The target was the bacterial HepT-like domain-containing protein.

Target sequence: MISAYLNLVTRIHQELRELERVVARAERAIQAARERPEDQDLYIDSAALNLHDFYAGLERIFQQIGSTVDGHIPTGHNWHRELLQQMQSDLPDLRPPVLSTEVTNVLDEFLRFRHVLRNVYAFQFDPERIARLVNQLRPTWAKIQTELTTFASFLEQVGK

Starting minibinder: SVEEDKEEVLEVMRENGFTEDEAKEMRAALDADNDETIFDVKAVLVSILEKYGPEAIPGLKKVSKALRKYFRKRGKVFGSQ

This is the structural model for those sequences.
Amino acid sequence: MISAYLNLVTRIHQELRELERVVARAERAIQAARERPEDQDLYIDSAALNLHDFYAGLERIFQQIGSTVDGHIPTGHNWHRELLQQMQSDLPDLRPPVLSTEVTNVLDEFLRFRHVLRNVYAFQFDPERIARLVNQLRPTWAKIQTELTTFASFLEQVGK
Amino acid sequence: SVEEDKEEVLEVMRENGFTEDEAKEMRAALDADNDETIFDVKAVLVSILEKYGPEAIPGLKKVSKALRKYFRKRGKVFGSQ
Repeated sequence: MISAYLNLVTRIHQELRELERVVARAERAIQAARERPEDQDLYIDSAALNLHDFYAGLERIFQQIGSTVDGHIPTGHNWHRELLQQMQSDLPDLRPPVLSTEVTNVLDEFLRFRHVLRNVYAFQFDPERIARLVNQLRPTWAKIQTELTTFASFLEQVGK
Repeated sequence: SVEEDKEEVLEVMRENGFTEDEAKEMRAALDADNDETIFDVKAVLVSILEKYGPEAIPGLKKVSKALRKYFRKRGKVFGSQ
């Protein structure tokens, strides 16, 4: 129990460092698309894949919390959304909510984008949709870093 | 044949200065032969762009053209027309 929570804290911090790199790459890709409009298709693809990797990295954290702390990870065709909702839920006698309602509402849009990207073979997206998501990315990421760092502190207190 | 078409893409990569390791990654992505093949292929192109920056763009455009031909023969759209 103690070492599982402390190991999870270490993994959360490792994933947060990787997610900062993903966010920075998405921002650079959108900037490059603006600076090099003749090459924007390649840079829009880069931004889209980093948006995907942003949610995928967060979801790895959520799966580790679900398995290590909650003892449950959703299954079925809606498991991605159910896992996100699980992170918002208070689990009495186990843990507080991992994420605020505000953060999970914004993350639902990133999850919908990830789902479309995985199911659309051609990446035929409006560049404005990609740019809009990247514009939301840094502010949302700042809130997530705060909320996940607070949750990691909870795990350290319980796991000591 | 499918194998010849894949090799044509890899030859375009070699002709445009991409490494054998990058060609192997592209071959692995093409060999997936499933609904996620285009995603995997685009991930290879993006990783090269991120590693080398704009210097890679002329070669990436030529490889993208070869990939568009490859997928069109299989009834699939690859990127913007």

All structures and binding outcomes here were computed, and none was measured experimentally.

The first candidate, Phe39→Thr with Leu49→Glu, was predicted to bind far worse than the starting design, which stayed the baseline. On binder helix 3, Phe39 had rested against target Leu49, His52, Leu117, Arg118 and Phe123, and binder Leu49 against target Leu42 and Tyr43. No reliable pose emerged, probably because polar side chains could not replace this hydrophobic packing.

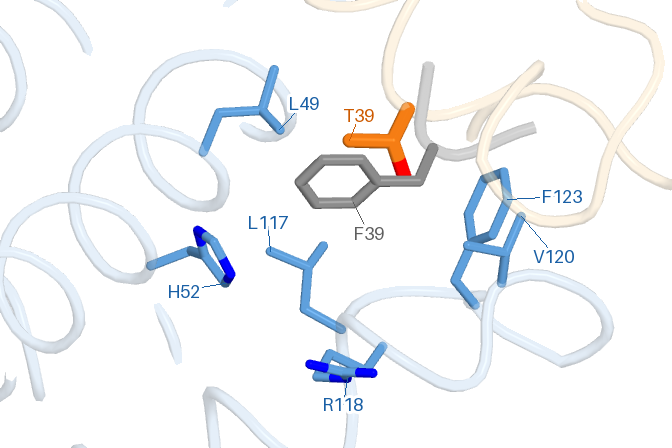
Phe39→Thr near target Leu49, His52, Leu117 and Arg118, with the old side chain gray, the new one orange and target residues blue. These views use one predicted model apiece and draw its polar contacts as dashes; a bond that most other predictions lack is treated as absent in the text.

Under Glu36→Gln and Ile57→Val, modelled binding was better, and this became the baseline. On helix 3, Gln36 traded a salt bridge with target Arg118 for hydrogen bonds to its side chain and backbone. On helix 4, the smaller Val57 kept target Asp39 and Leu42 but lost Tyr43, while binder Leu60 reached target Leu42. Either edit could have helped.

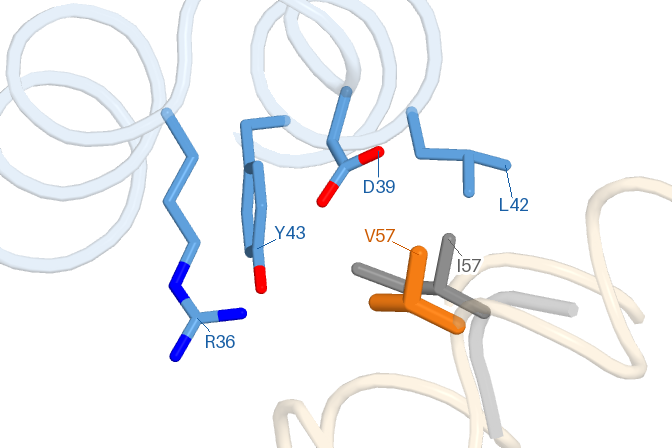
Ile57→Val beside target Asp39, Leu42 and Tyr43.

Glu50→Lys with Gly79→Leu was strongly unfavorable for predicted binding. Glu50, on helix 3, had formed a salt bridge with target Arg25 and hydrogen bonds with Ser46 and Asn50. Lysine lost these and probably repelled the arginine. In the binder's C-terminal loop, position 79 made only glancing contact before and after.

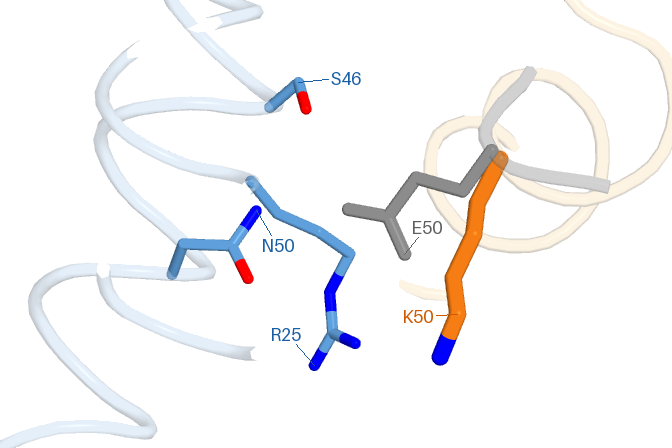
Glu50→Lys beside target Arg25, Ser46 and Asn50.

Leu49→Tyr with Glu50→Gln was computed to be very detrimental relative to the baseline. Tyr49 still lay against target Leu42 and Tyr43, and Gln50 kept the hydrogen bonds but lost the salt bridge to target Arg25. Binder Val57 also lost target Leu42, so the missing charge, the bulkier ring or both may have mattered.

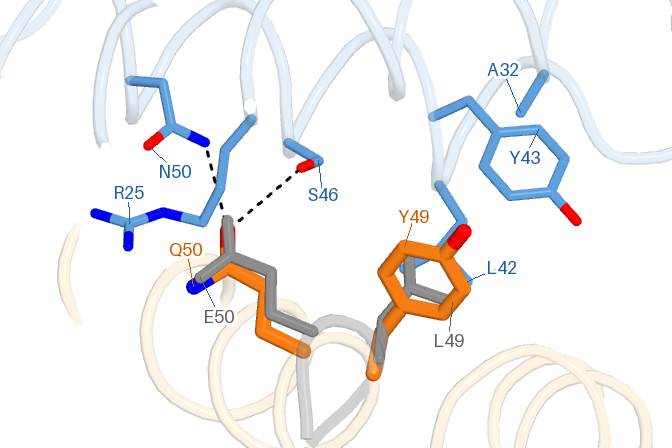
Leu49→Tyr and Glu50→Gln among target Arg25, Leu42, Tyr43, Ser46 and Asn50.

Lys42→Arg with Glu50→Arg sent predicted binding sharply down. On helix 3, Arg42 gave up lysine's salt bridge with target Asp45, instead meeting target Phe125 and the backbone of Phe123. Arg50 put a positive charge beside target Arg25. Losing both charge pairs probably outweighed the new contacts.

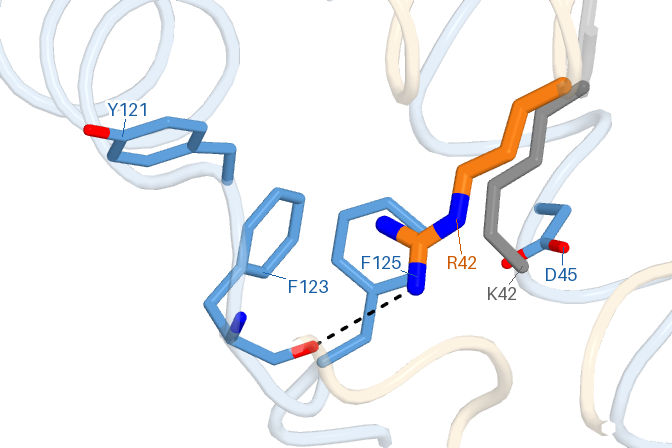
Lys42→Arg near target Asp45, Phe123 and Phe125.

Asp40→Asn with Val46→Asn appeared to boost modelled binding, and both helix 3 edits joined the baseline. Position 40 had no lasting target contact in either form. Asn46 kept valine's packing against target Ser46 and Leu49, lost Asp45, and took over from binder Glu50 in hydrogen-bonding to that serine. An amide may suit this partly polar patch, though the edits were not separated.

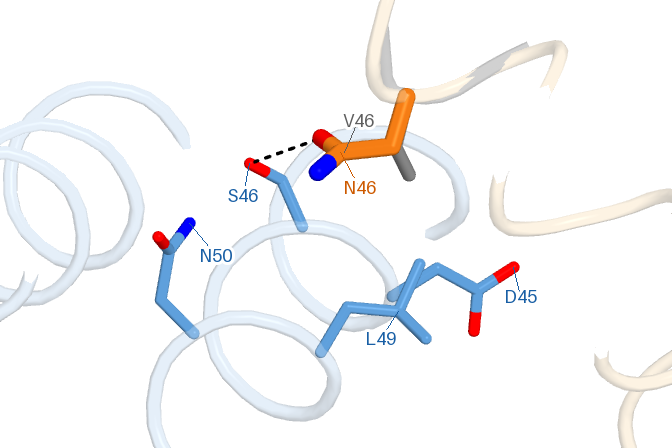
Val46→Asn beside target Asp45, Ser46 and Leu49.

In the model, Val57→Asp with Ser80→Ala left the candidate far worse at binding. Asp57 gained a salt bridge with target Arg36 and a hydrogen bond with Tyr43, while Ala80 in the loop met target Gln124. However, the new carboxylate sat against target Asp39 and Leu42, where repulsion and partial burial of a charge probably cost more.

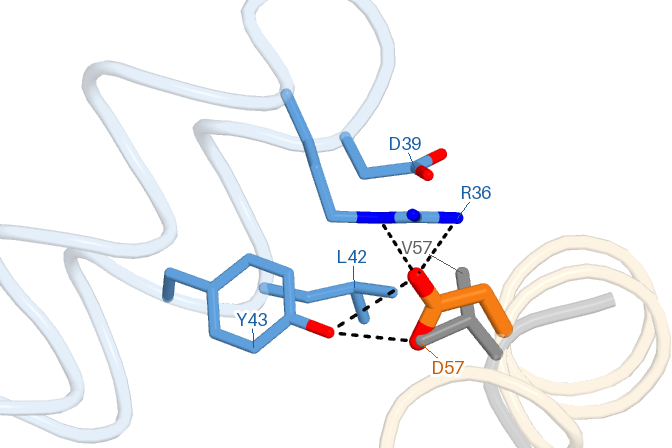
Val57→Asp among target Arg36, Asp39, Leu42 and Tyr43.

Under Leu49→Ser and Ser80→Asp, expected binding was much worse. The short serine lost target Leu42 and Tyr43, and binder Val57 and Leu60 also came away from that leucine, suggesting that a hydrophobic cluster had loosened. Ser80 had only grazed the target, whereas Asp80 brought a like charge close to target Asp41.

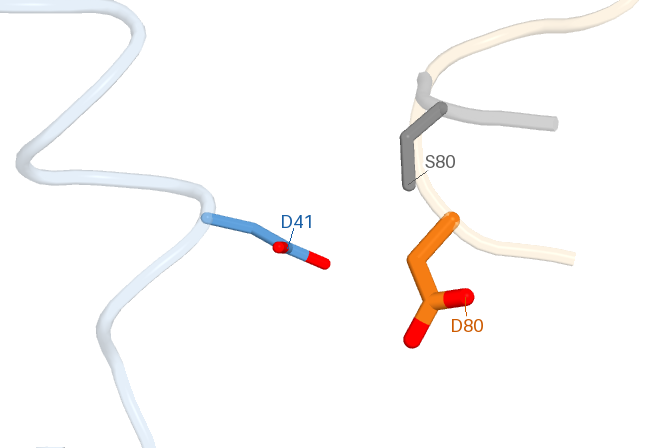
Ser80→Asp near target Asp41, with the old binder overlaid on the new pose.

Val41→Ile with Val77→Ala was favorable for predicted binding and became the baseline. In the loop, Ala77 settled against target Tyr121 and hydrogen-bonded to it through its own backbone, where valine had held no steady contact. The smaller side chain may have let the loop approach. Position 41, on helix 3, stayed out of the interface, although an indirect effect was possible. Binder Ile38 also gained target Ala122, and binder Glu50 regained its bond to target Ser46.

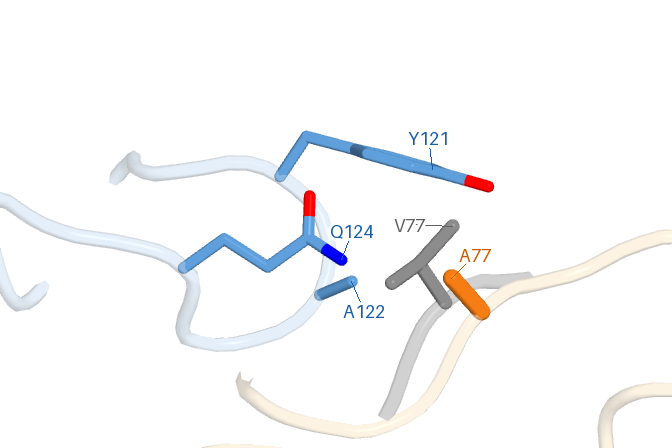
Val77→Ala beside target Tyr121, Ala122 and Gln124.

Val57→Ile with Ala77→Val, restoring two starting residues, was predicted to be detrimental. Ile57 recovered target Tyr43, but binder Leu60 lost target Leu42. Val77 touched target Tyr121 and Ala122 without the backbone hydrogen bond. Extra bulk apparently fitted less well at one or both positions.

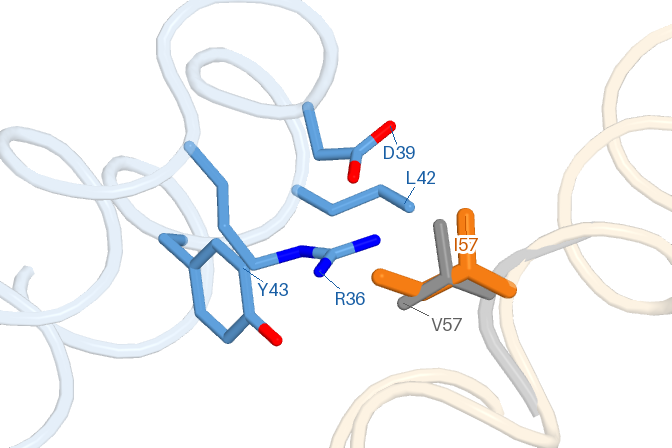
Val57→Ile beside target Asp39, Leu42 and Tyr43.

Asn46→Val with Pro54→Glu brought computed binding down from the baseline. Valine could not hydrogen-bond to target Ser46. On helix 4, Glu54 replaced proline's packing against target Arg36 with a salt bridge, while binder Lys61 lost its bond to the backbone of target Glu38. The new charge pair seemingly did not repay these losses.

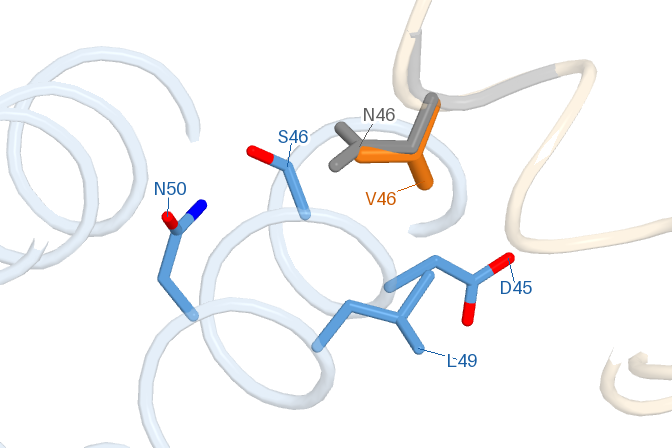
Asn46→Val beside target Asp45, Ser46 and Leu49.

Lys61→Gly with Lys76→Arg appeared to compromise modelled binding severely. Glycine removed the salt bridge to target Asp39 and the hydrogen bond to the Glu38 backbone, and may have destabilized binder helix 4. In the loop, Arg76 leaned on target Tyr121, which lysine had only brushed, but binder Ala77 lost its hold there.

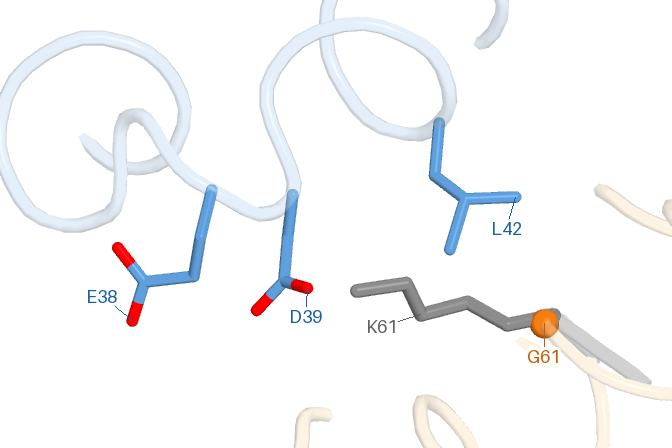
Lys61→Gly near target Glu38, Asp39 and Leu42.

In the model, Gly79→Asn with Ser80→Tyr left the candidate worse at binding. Tyr80 exchanged a hydrogen bond to target Asp41 for one to Asp45, plus packing against Ile44 and Phe123. Yet Gly79's backbone bonds to target Ala122 and Gln124 disappeared, as did binder Ala77's bond to target Tyr121. These bonds may have depended on a loop shape that small residues allowed.

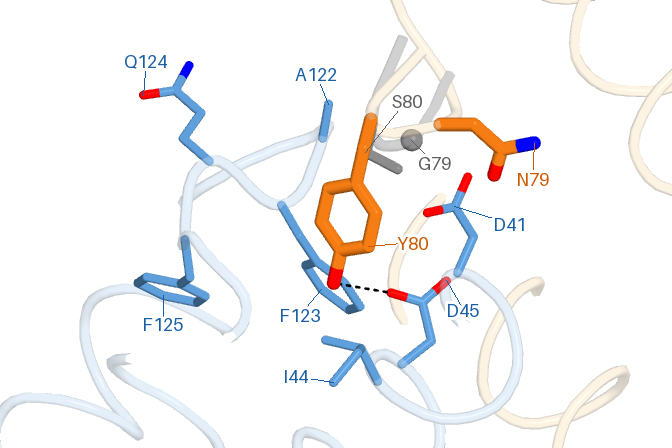
Gly79→Asn and Ser80→Tyr among target Asp41, Ile44, Asp45, Ala122, Phe123 and Gln124.

Under Asn46→Thr and Pro54→Gln, predicted binding was worse. Thr46 still touched target Ser46 and Leu49 but made no hydrogen bond, perhaps because its hydroxyl fell short. Gln54 kept contact with target Arg36 and added a hydrogen bond. As both losses of Asn46 also removed Pro54, their contributions remained unresolved.

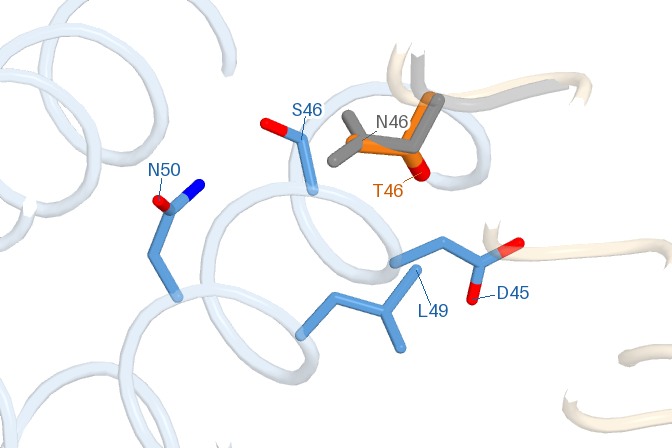
Asn46→Thr beside target Ser46, Leu49 and Asn50.

Phe39→Tyr with Asn46→Phe was highly unfavorable for computed binding. Tyr39 hydrogen-bonded to target Asp53 but left Leu117 and Arg118, while Phe46 packed more widely and lost the bond to target Ser46. The pose shifted, possibly to accommodate the added bulk, and binder Gln36 lost its bond to the backbone of target Arg118.

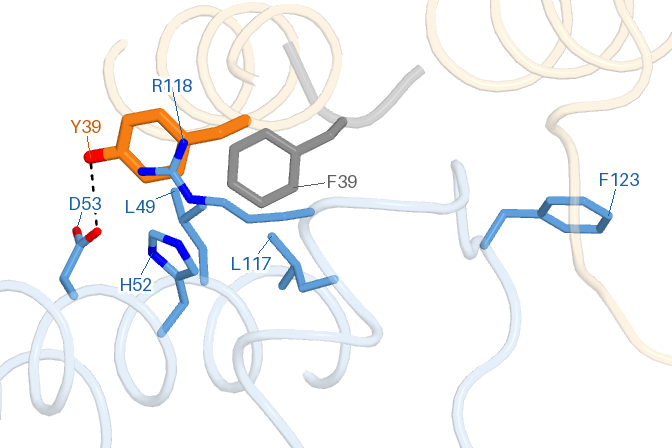
Phe39→Tyr among target Leu49, His52, Asp53, Leu117 and Arg118.

Glu50→Lys with Phe78→Met was expected to be very detrimental relative to the baseline. Lys50 again faced target Arg25 with a like charge and lost glutamate's polar bonds. Phe78 had only skimmed target Ala122, and Met78 made no lasting contact. Binder Ala77 and Gly79 also lost their backbone bonds to target Tyr121 and Ala122, so either edit could have contributed.

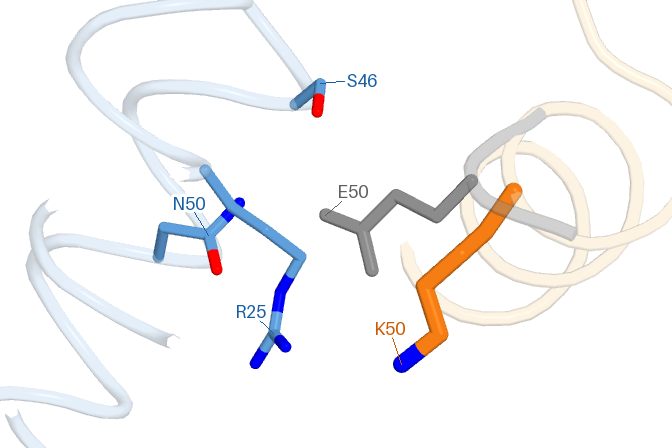
Glu50→Lys near target Arg25, Ser46 and Asn50.

The best design carried Glu36→Gln, Asp40→Asn, Val41→Ile, Val46→Asn, Ile57→Val and Val77→Ala. It had a confidently modelled interface and was predicted to bind far better than the start.

Final sequence: SVEEDKEEVLEVMRENGFTEDEAKEMRAALDADNDQTIFNIKAVLNSILEKYGPEAVPGLKKVSKALRKYFRKRGKAFGSQ

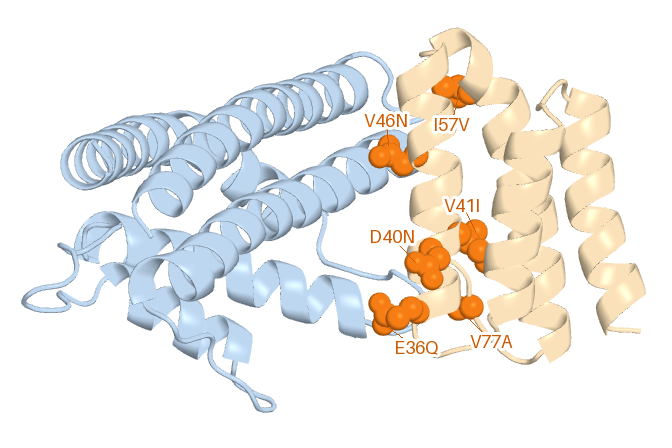
The whole final complex, with the target pale blue, the binder pale orange and side chains that differ from the start as orange spheres.

Because edits came in pairs, preferences at single positions remained inferences. The predictions favored a binder with two hydrophobic anchors: Phe39 against target Leu49, His52, Leu117 and Arg118, and binder Leu49, Val57 and Leu60 around target Leu42. They favored complementary charges, with binder Lys42, Glu50 and Lys61 facing target Asp45, Arg25 and Asp39, respectively. Amides at binder positions 36 and 46 supplied hydrogen bonds to target Arg118 and Ser46, and binder Pro54 rested on target Arg36. Small binder residues at 77 and 79 went with backbone bonds to target Tyr121, Ala122 and Gln124. The predictions disfavored polar replacements for the anchors, positive charge near target Arg25, negative charge near target Asp39 or Asp41, and added bulk at binder position 46 or in the loop, even when those changes created new contacts.